Interviewer: The target is L-rhamnose mutarotase from Phaeobacter sp. HF9A: MIQRVGRVIGIKPEGIARYKELHSKPWPEIIERLKERNIQNFSIFLREPENLLFSYWEYTGSDYEADFARNSEDQQSKEWWNITSSLQSPLDSKAKDDWWSPMEQVFFQE

The starting nanobody, numbered sequentially along its chain, is: QVQLQESGGGLVQAGGSLRLSCAASGSISSLSVMGWYRQAPGKQREFVAISAKRYIFYAGSVKGRFTISRDNAKNTVYLQMNSLEPEDTAVYYCNVFYNRRDYWGQGTQVTVSA

The two are predicted to dock like this:
Amino acid sequence: MIQRVGRVIGIKPEGIARYKELHSKPWPEIIERLKERNIQNFSIFLREPENLLFSYWEYTGSDYEADFARNSEDQQSKEWWNITSSLQSPLDSKAKDDWWSPMEQVFFQE
Amino acid sequence: QVQLQESGGGLVQAGGSLRLSCAASGSISSLSVMGWYRQAPGKQREFVAISAKRYIFYAGSVKGRFTISRDNAKNTVYLQMNSLEPEDTAVYYCNVFYNRRDYWGQGTQVTVSA
Repeated sequence: MIQRVGRVIGIKPEGIARYKELHSKPWPEIIERLKERNIQNFSIFLREPENLLFSYWEYTGSDYEADFARNSEDQQSKEWWNITSSLQSPLDSKAKDDWWSPMEQVFFQE
Repeated sequence: QVQLQESGGGLVQAGGSLRLSCAASGSISSLSVMGWYRQAPGKQREFVAISAKRYIFYAGSVKGRFTISRDNAKNTVYLQMNSLEPEDTAVYYCNVFYNRRDYWGQGTQVTVSA
């Protein structure tokens, strides 16, 4: 069963141009890690002037927690996520341990 | 825990050069994103440059004139600023980001006179 994940986070205004450039040519290792995590149809949307990023992806695996825990150990992935995270600004309303904030899916149509 | 101290600011005439240094008081991971930001009076803080292990990026307004570098043995990041313009006048801040935490220096004033 496909799980559909939506999340939101702020982006630092001074980081918008850099964030777009990074994602126009993502590192091949990052694309490989998404596939290894059983992630497909990964999209990120930017809303200005509110400076919000909305991400959507689909998970096709069978053990979500194991897939996400395993992928955090690769040095190149860590460097990429540190760079992209340095440009983001978590919401004031975020849960204590969250970086991106989860969104509830309220509608889906195949 | 990282403390950052900038130095090298000052007054320079347009067309001149300055080199900023930012020394860290603790160990800096090679995975840290290190950078320089600046803020002119009454303006929003703006990005100048970042350096990570595999990646360097500059703001368009400084590309070709400024060069970021780091010396991990000295826990120091540098900003070489050439061909300075009055519009470069600002307080320059060093930043280190790692493990979801930003560390900021207190800033160093750069003033470029016409």

Designer: Every structure here is predicted, and every outcome is computed from those structures rather than measured.

Interviewer: The first trial is Asn99Ser in the binder's CDR3, where the asparagine has a backbone hydrogen bond with target Asn82. What happens?

Designer: The swap is predicted to be harmless, without benefit, so the starting design remains the current lead. Ser99 has no steady contact. Elsewhere, binder Ile50 leaves target Arg18 while binder Tyr58 gains a backbone hydrogen bond to it, perhaps compensating.

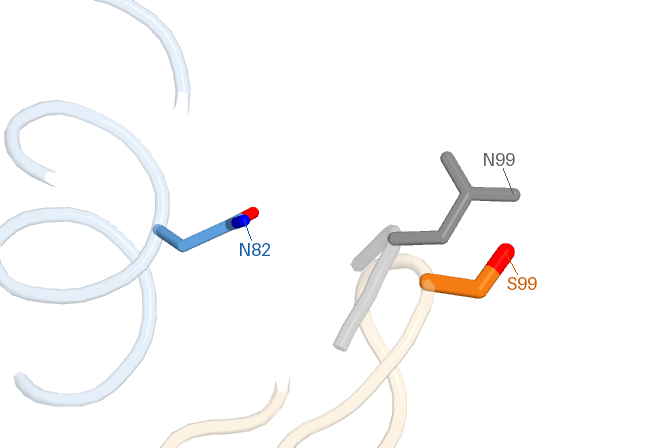
Asn99Ser beside target Asn82, with the old side chain gray, the new one orange and the target blue. Throughout, dashed lines are the polar contacts of just the one model drawn; the text counts only contacts that most of the models share.

Interviewer: What about Ala52Tyr+Phe57Glu in CDR2? Ala52 rests against target Glu79 and Ile83, and Phe57 against target Arg18 and Glu21.

Designer: The pair is predicted to be harmful, and no reliable binding arrangement emerges. Tyrosine may crowd the alanine's site, or glutamate may repel target Glu21; this trial cannot separate them.

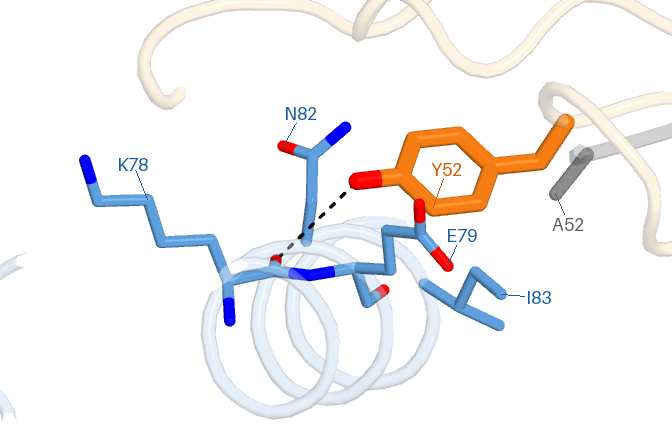
Ala52Tyr with target Lys78, Glu79, Asn82 and Ile83.

Interviewer: In CDR3, Asp102 forms a salt bridge with target Lys12. How does Asp102Glu fare?

Designer: It is predicted to be helpful and enters the current lead. The bridge persists, and binder Phe97 gains a backbone hydrogen bond to target Asn82. The longer acid may reach the lysine while letting the loop settle better.

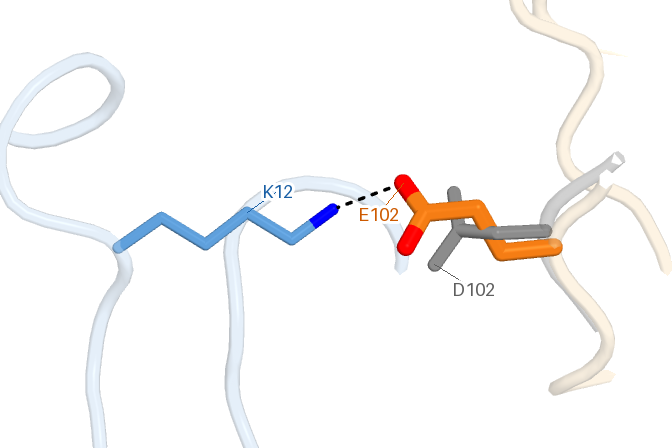
Asp102Glu with target Lys12.

Interviewer: And Arg54Leu? This CDR2 arginine touches target Trp27 and Glu79, with a salt bridge to Glu29 and a backbone hydrogen bond to Glu79.

Designer: That is predicted to be very harmful. The binder can no longer be placed with confidence, so contacts offer no explanation, though leucine may be poorly suited to such acidic surroundings.

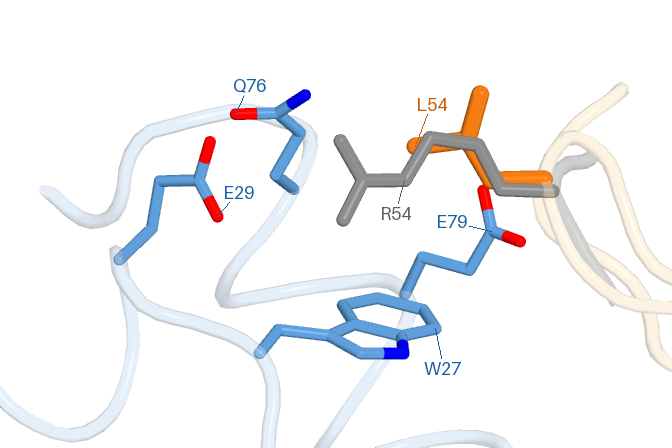
Arg54Leu with target Trp27, Glu29, Gln76 and Glu79.

Interviewer: Take Leu31Val+Arg100Met. CDR1's Leu31 touches target Lys78 and Glu79 and has a backbone hydrogen bond to Asn82, while CDR3's Arg100 lies against target Trp99.

Designer: Together they are predicted to be harmful. Val31 trades target Lys78 for Gln75, Met100 still meets target Trp99, and binder Phe97 loses its backbone bond. The loops may sit less well, but neither swap can be singled out.

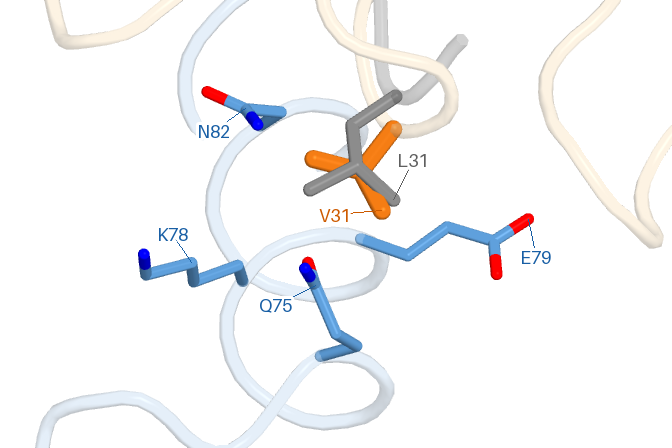
Leu31Val with target Gln75, Lys78, Glu79 and Asn82.

Interviewer: What does Arg54Thr do, replacing the arginine that contacts target Trp27, Glu29 and Glu79?

Designer: This swap is predicted to be helpful and is carried forward. Thr54 concentrates on target Glu79, keeping the packing and backbone bond and adding a side-chain hydrogen bond. Binder Ala52 gains contact with that glutamate, and binder Tyr55 now touches and hydrogen-bonds to target Arg18. These gains apparently outweigh losing the salt bridge, binder Ile50's contact and two backbone bonds to target Asn82. A small hydroxyl-bearing residue may simply fit better here.

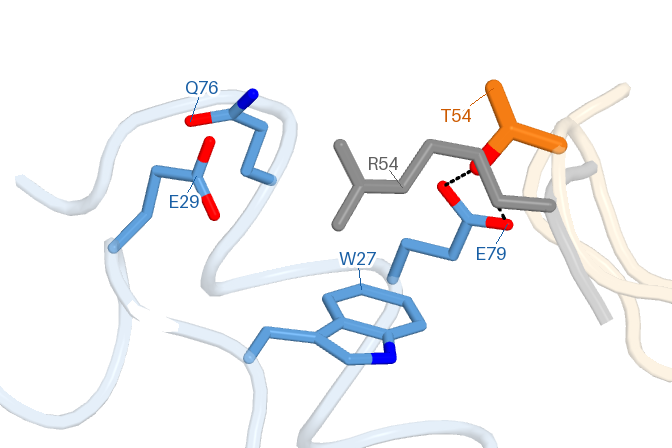
Arg54Thr with target Trp27, Glu29, Gln76 and Glu79.

Interviewer: Next is Phe57Gly+Tyr58Asp in CDR2. Phe57 lies against target Arg18 and Glu21, while Tyr58 has no steady partner.

Designer: The combination is predicted to be very helpful, and both swaps join the current lead. Gly57 only grazes target Arg18, Asp58 makes a backbone hydrogen bond to it, and binder Tyr55 stops packing against it. Removing a ring and adding negative charge may accommodate that arginine, though the credit cannot be divided.

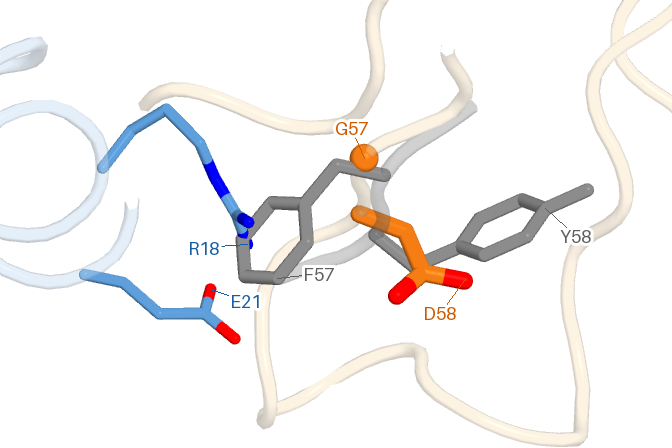
Phe57Gly+Tyr58Asp with target Arg18 and Glu21.

Interviewer: How about Asp58Trp+Glu102Asp? Those binder acids provide the backbone bond to target Arg18 and the bridge to target Lys12.

Designer: They are predicted to be very harmful together. Trp58 hardly meets the arginine, Asp102 keeps the bridge, and binder Phe97, Tyr98 and Asn99 all lose contacts with target Asn82. Aspartate was already less favorable at 102, and bulky tryptophan may add to the cost.

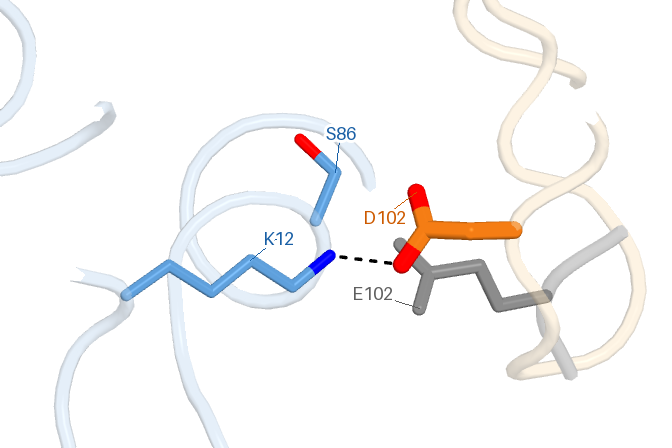
Glu102Asp with target Lys12 and Ser86.

Interviewer: CDR2's Ile56 has no consistent target contact. What comes of Ile56Thr?

Designer: It is predicted to be harmless, leaving the current lead unchanged. Threonine finds no steady partner either, which probably explains the indifference.

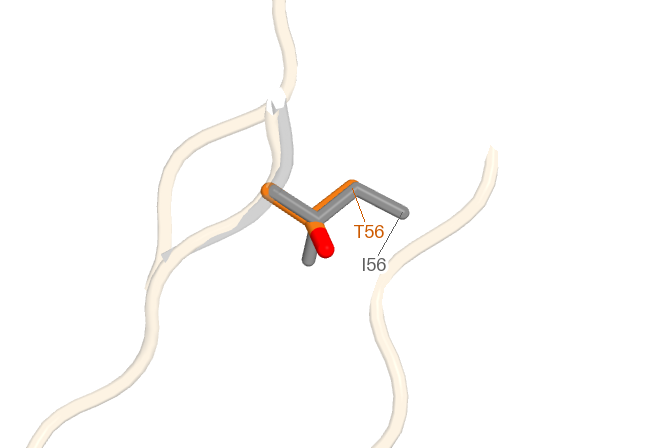
Ile56Thr, with no target residue close enough to draw.

Interviewer: What about Thr54Arg, replacing the threonine that touches and hydrogen-bonds to target Glu79?

Designer: The reversal is predicted to be harmful. Arginine regains target Trp27 and the Glu29 bridge, but binder positions 53 and 54 lose their hydrogen bonds to target Glu79, and binder Ala52 and Tyr55 lose some packing. A close fit around Glu79 seems worth more than the bridge.

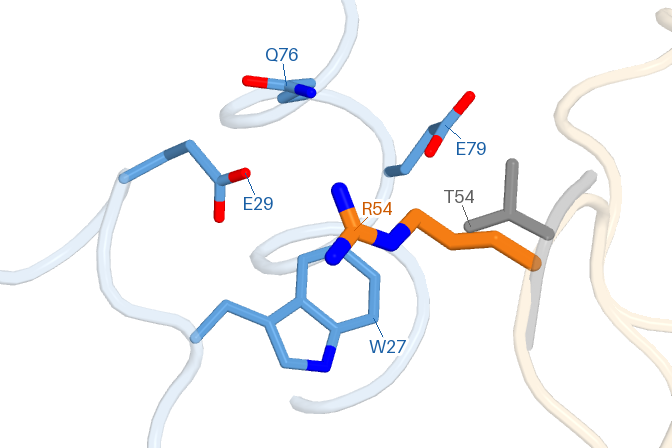
Thr54Arg with target Trp27, Glu29, Gln76 and Glu79.

Interviewer: Next door, binder Lys53 touches target Glu79 and makes a backbone hydrogen bond to it. And with Lys53Arg?

Designer: That is predicted to be harmless but no better, so lysine stays. Arginine keeps those contacts, adds a salt bridge to target Glu79 and reaches Gln75. Binder Thr54 loses its packing on the glutamate, possibly cancelling the gain.

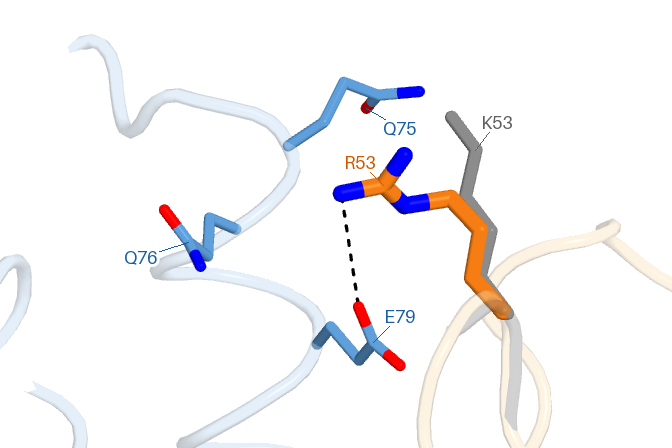
Lys53Arg with target Gln75, Gln76 and Glu79.

Interviewer: Consider Val33Thr+Thr54Leu. CDR1's Val33 sits against target Asn82, Ile83 and Ser86, and Thr54 holds target Glu79.

Designer: This pair is predicted to be harmful. Thr33 retains only target Ile83. Leu54 touches target Gln76 and Glu79 and keeps the backbone bond, but has no hydroxyl to offer. Binder Leu31 and Tyr98 also lose packing, although two backbone bonds to target Asn82 return. Either swap could be responsible.

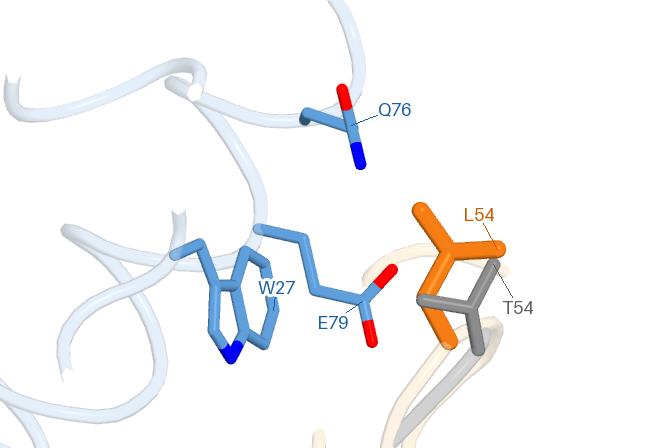
Thr54Leu with target Trp27, Gln76 and Glu79.

Interviewer: In CDR3, Phe97 nestles among target Asn82, Ser85, Ser86 and Trp99. What does Phe97His bring?

Designer: It is predicted to be harmless, with no gain to carry forward. Histidine keeps those partners and adds a hydrogen bond to target Ser85, suggesting that a flat ring is what matters.

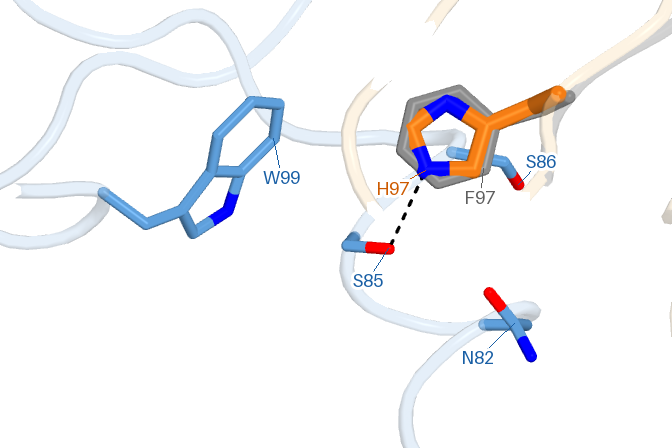
Phe97His with target Asn82, Ser85, Ser86 and Trp99.

Interviewer: And Tyr55Phe? This CDR2 tyrosine touches target Leu22, Trp27 and Ile83, hydrogen-bonds to Arg18 and has a backbone bond to Glu79.

Designer: Removing the hydroxyl is predicted to be very harmful. Phenylalanine keeps the packing and backbone bond, but touches target Arg18 without hydrogen-bonding, and binder Thr54 loses packing on target Glu79. The hydroxyl probably helps anchor the loop.

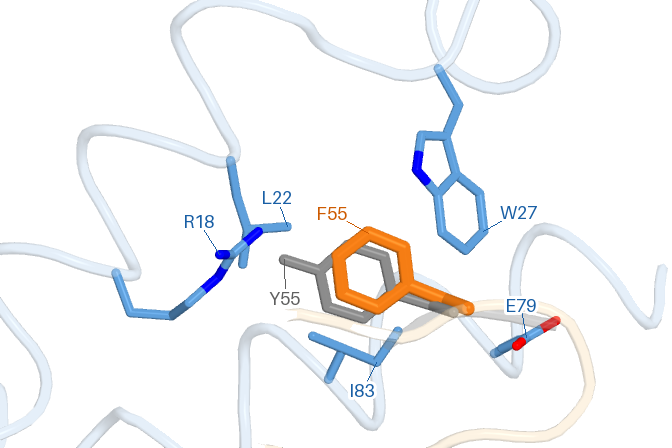
Tyr55Phe with target Arg18, Leu22, Trp27, Glu79 and Ile83.

Interviewer: What happens with Lys53Phe, at the lysine that touches and backbone-bonds to target Glu79?

Designer: It is predicted to be very harmful. The binder adopts a different orientation, with Phe53 against target Ser85 and Trp99. Since arginine is tolerated, a flexible positive side chain may help keep CDR2 beside the glutamate.

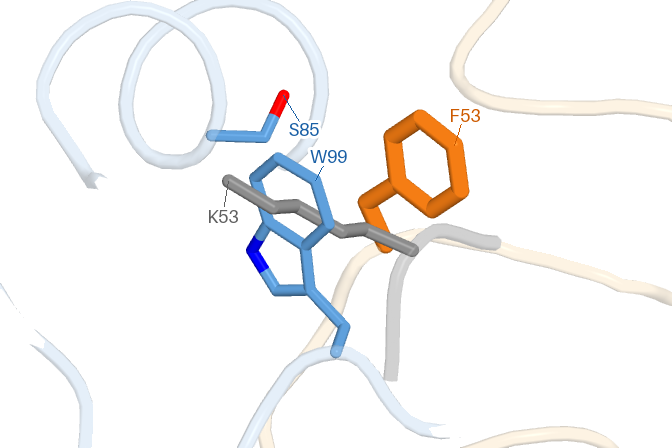
Lys53Phe with target Ser85 and Trp99, the old binder laid onto the new pose.

Interviewer: Binder Gly57 only brushes target Arg18. How does Gly57Ile fare?

Designer: The swap is predicted to be very harmful. Isoleucine presses against target Arg18 and Leu22, while binder Tyr55 loses its hydrogen bond to that arginine. Bulk here probably disrupts the same bond that Tyr55Phe removes.

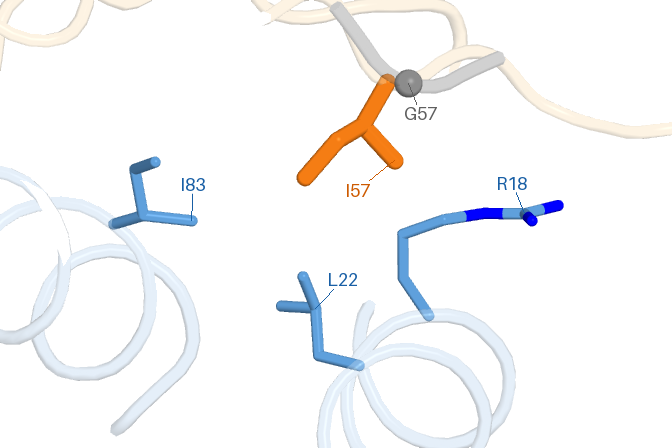
Gly57Ile with target Arg18, Leu22 and Ile83.

Interviewer: Which design is best overall?

Designer: The one carrying Arg54Thr+Phe57Gly+Tyr58Asp+Asp102Glu, predicted to be far better than the start, with a confidently modelled interface: QVQLQESGGGLVQAGGSLRLSCAASGSISSLSVMGWYRQAPGKQREFVAISAKTYIGDAGSVKGRFTISRDNAKNTVYLQMNSLEPEDTAVYYCNVFYNRREYWGQGTQVTVSA

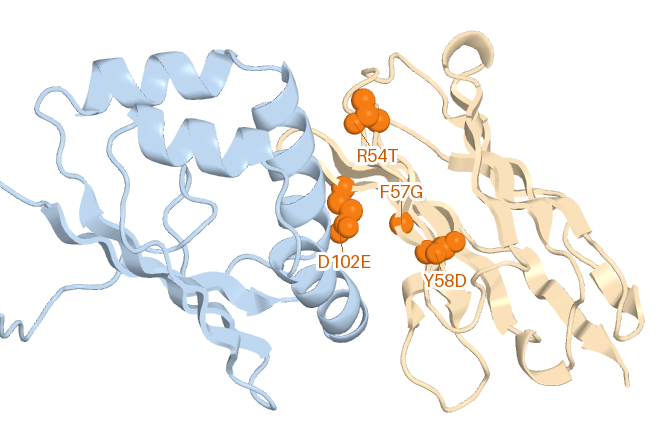
The final complex, with the target pale blue, the binder pale orange and side chains that differ from the start as orange spheres.

Interviewer: What does this target want from a binder?

Designer: The predictions favor a CDR2 fitted closely to target Glu79 and Arg18. On the binder, that means lysine or arginine at 53, threonine at 54, tyrosine with its hydroxyl at 55, and glycine at 57 paired with aspartate at 58. In CDR3, they favor a flat ring at 97 against target Ser85, Ser86 and Trp99, and glutamate at 102 for target Lys12. Binder Leu31, Val33 and Ala52 supply nonpolar packing, though none is varied alone.

They disfavor phenylalanine at binder positions 53 or 55, leucine or arginine at 54, and bulk at 57. Extra packing or another salt bridge appears a poor trade when it costs the hydrogen bonds to target Arg18 or Glu79.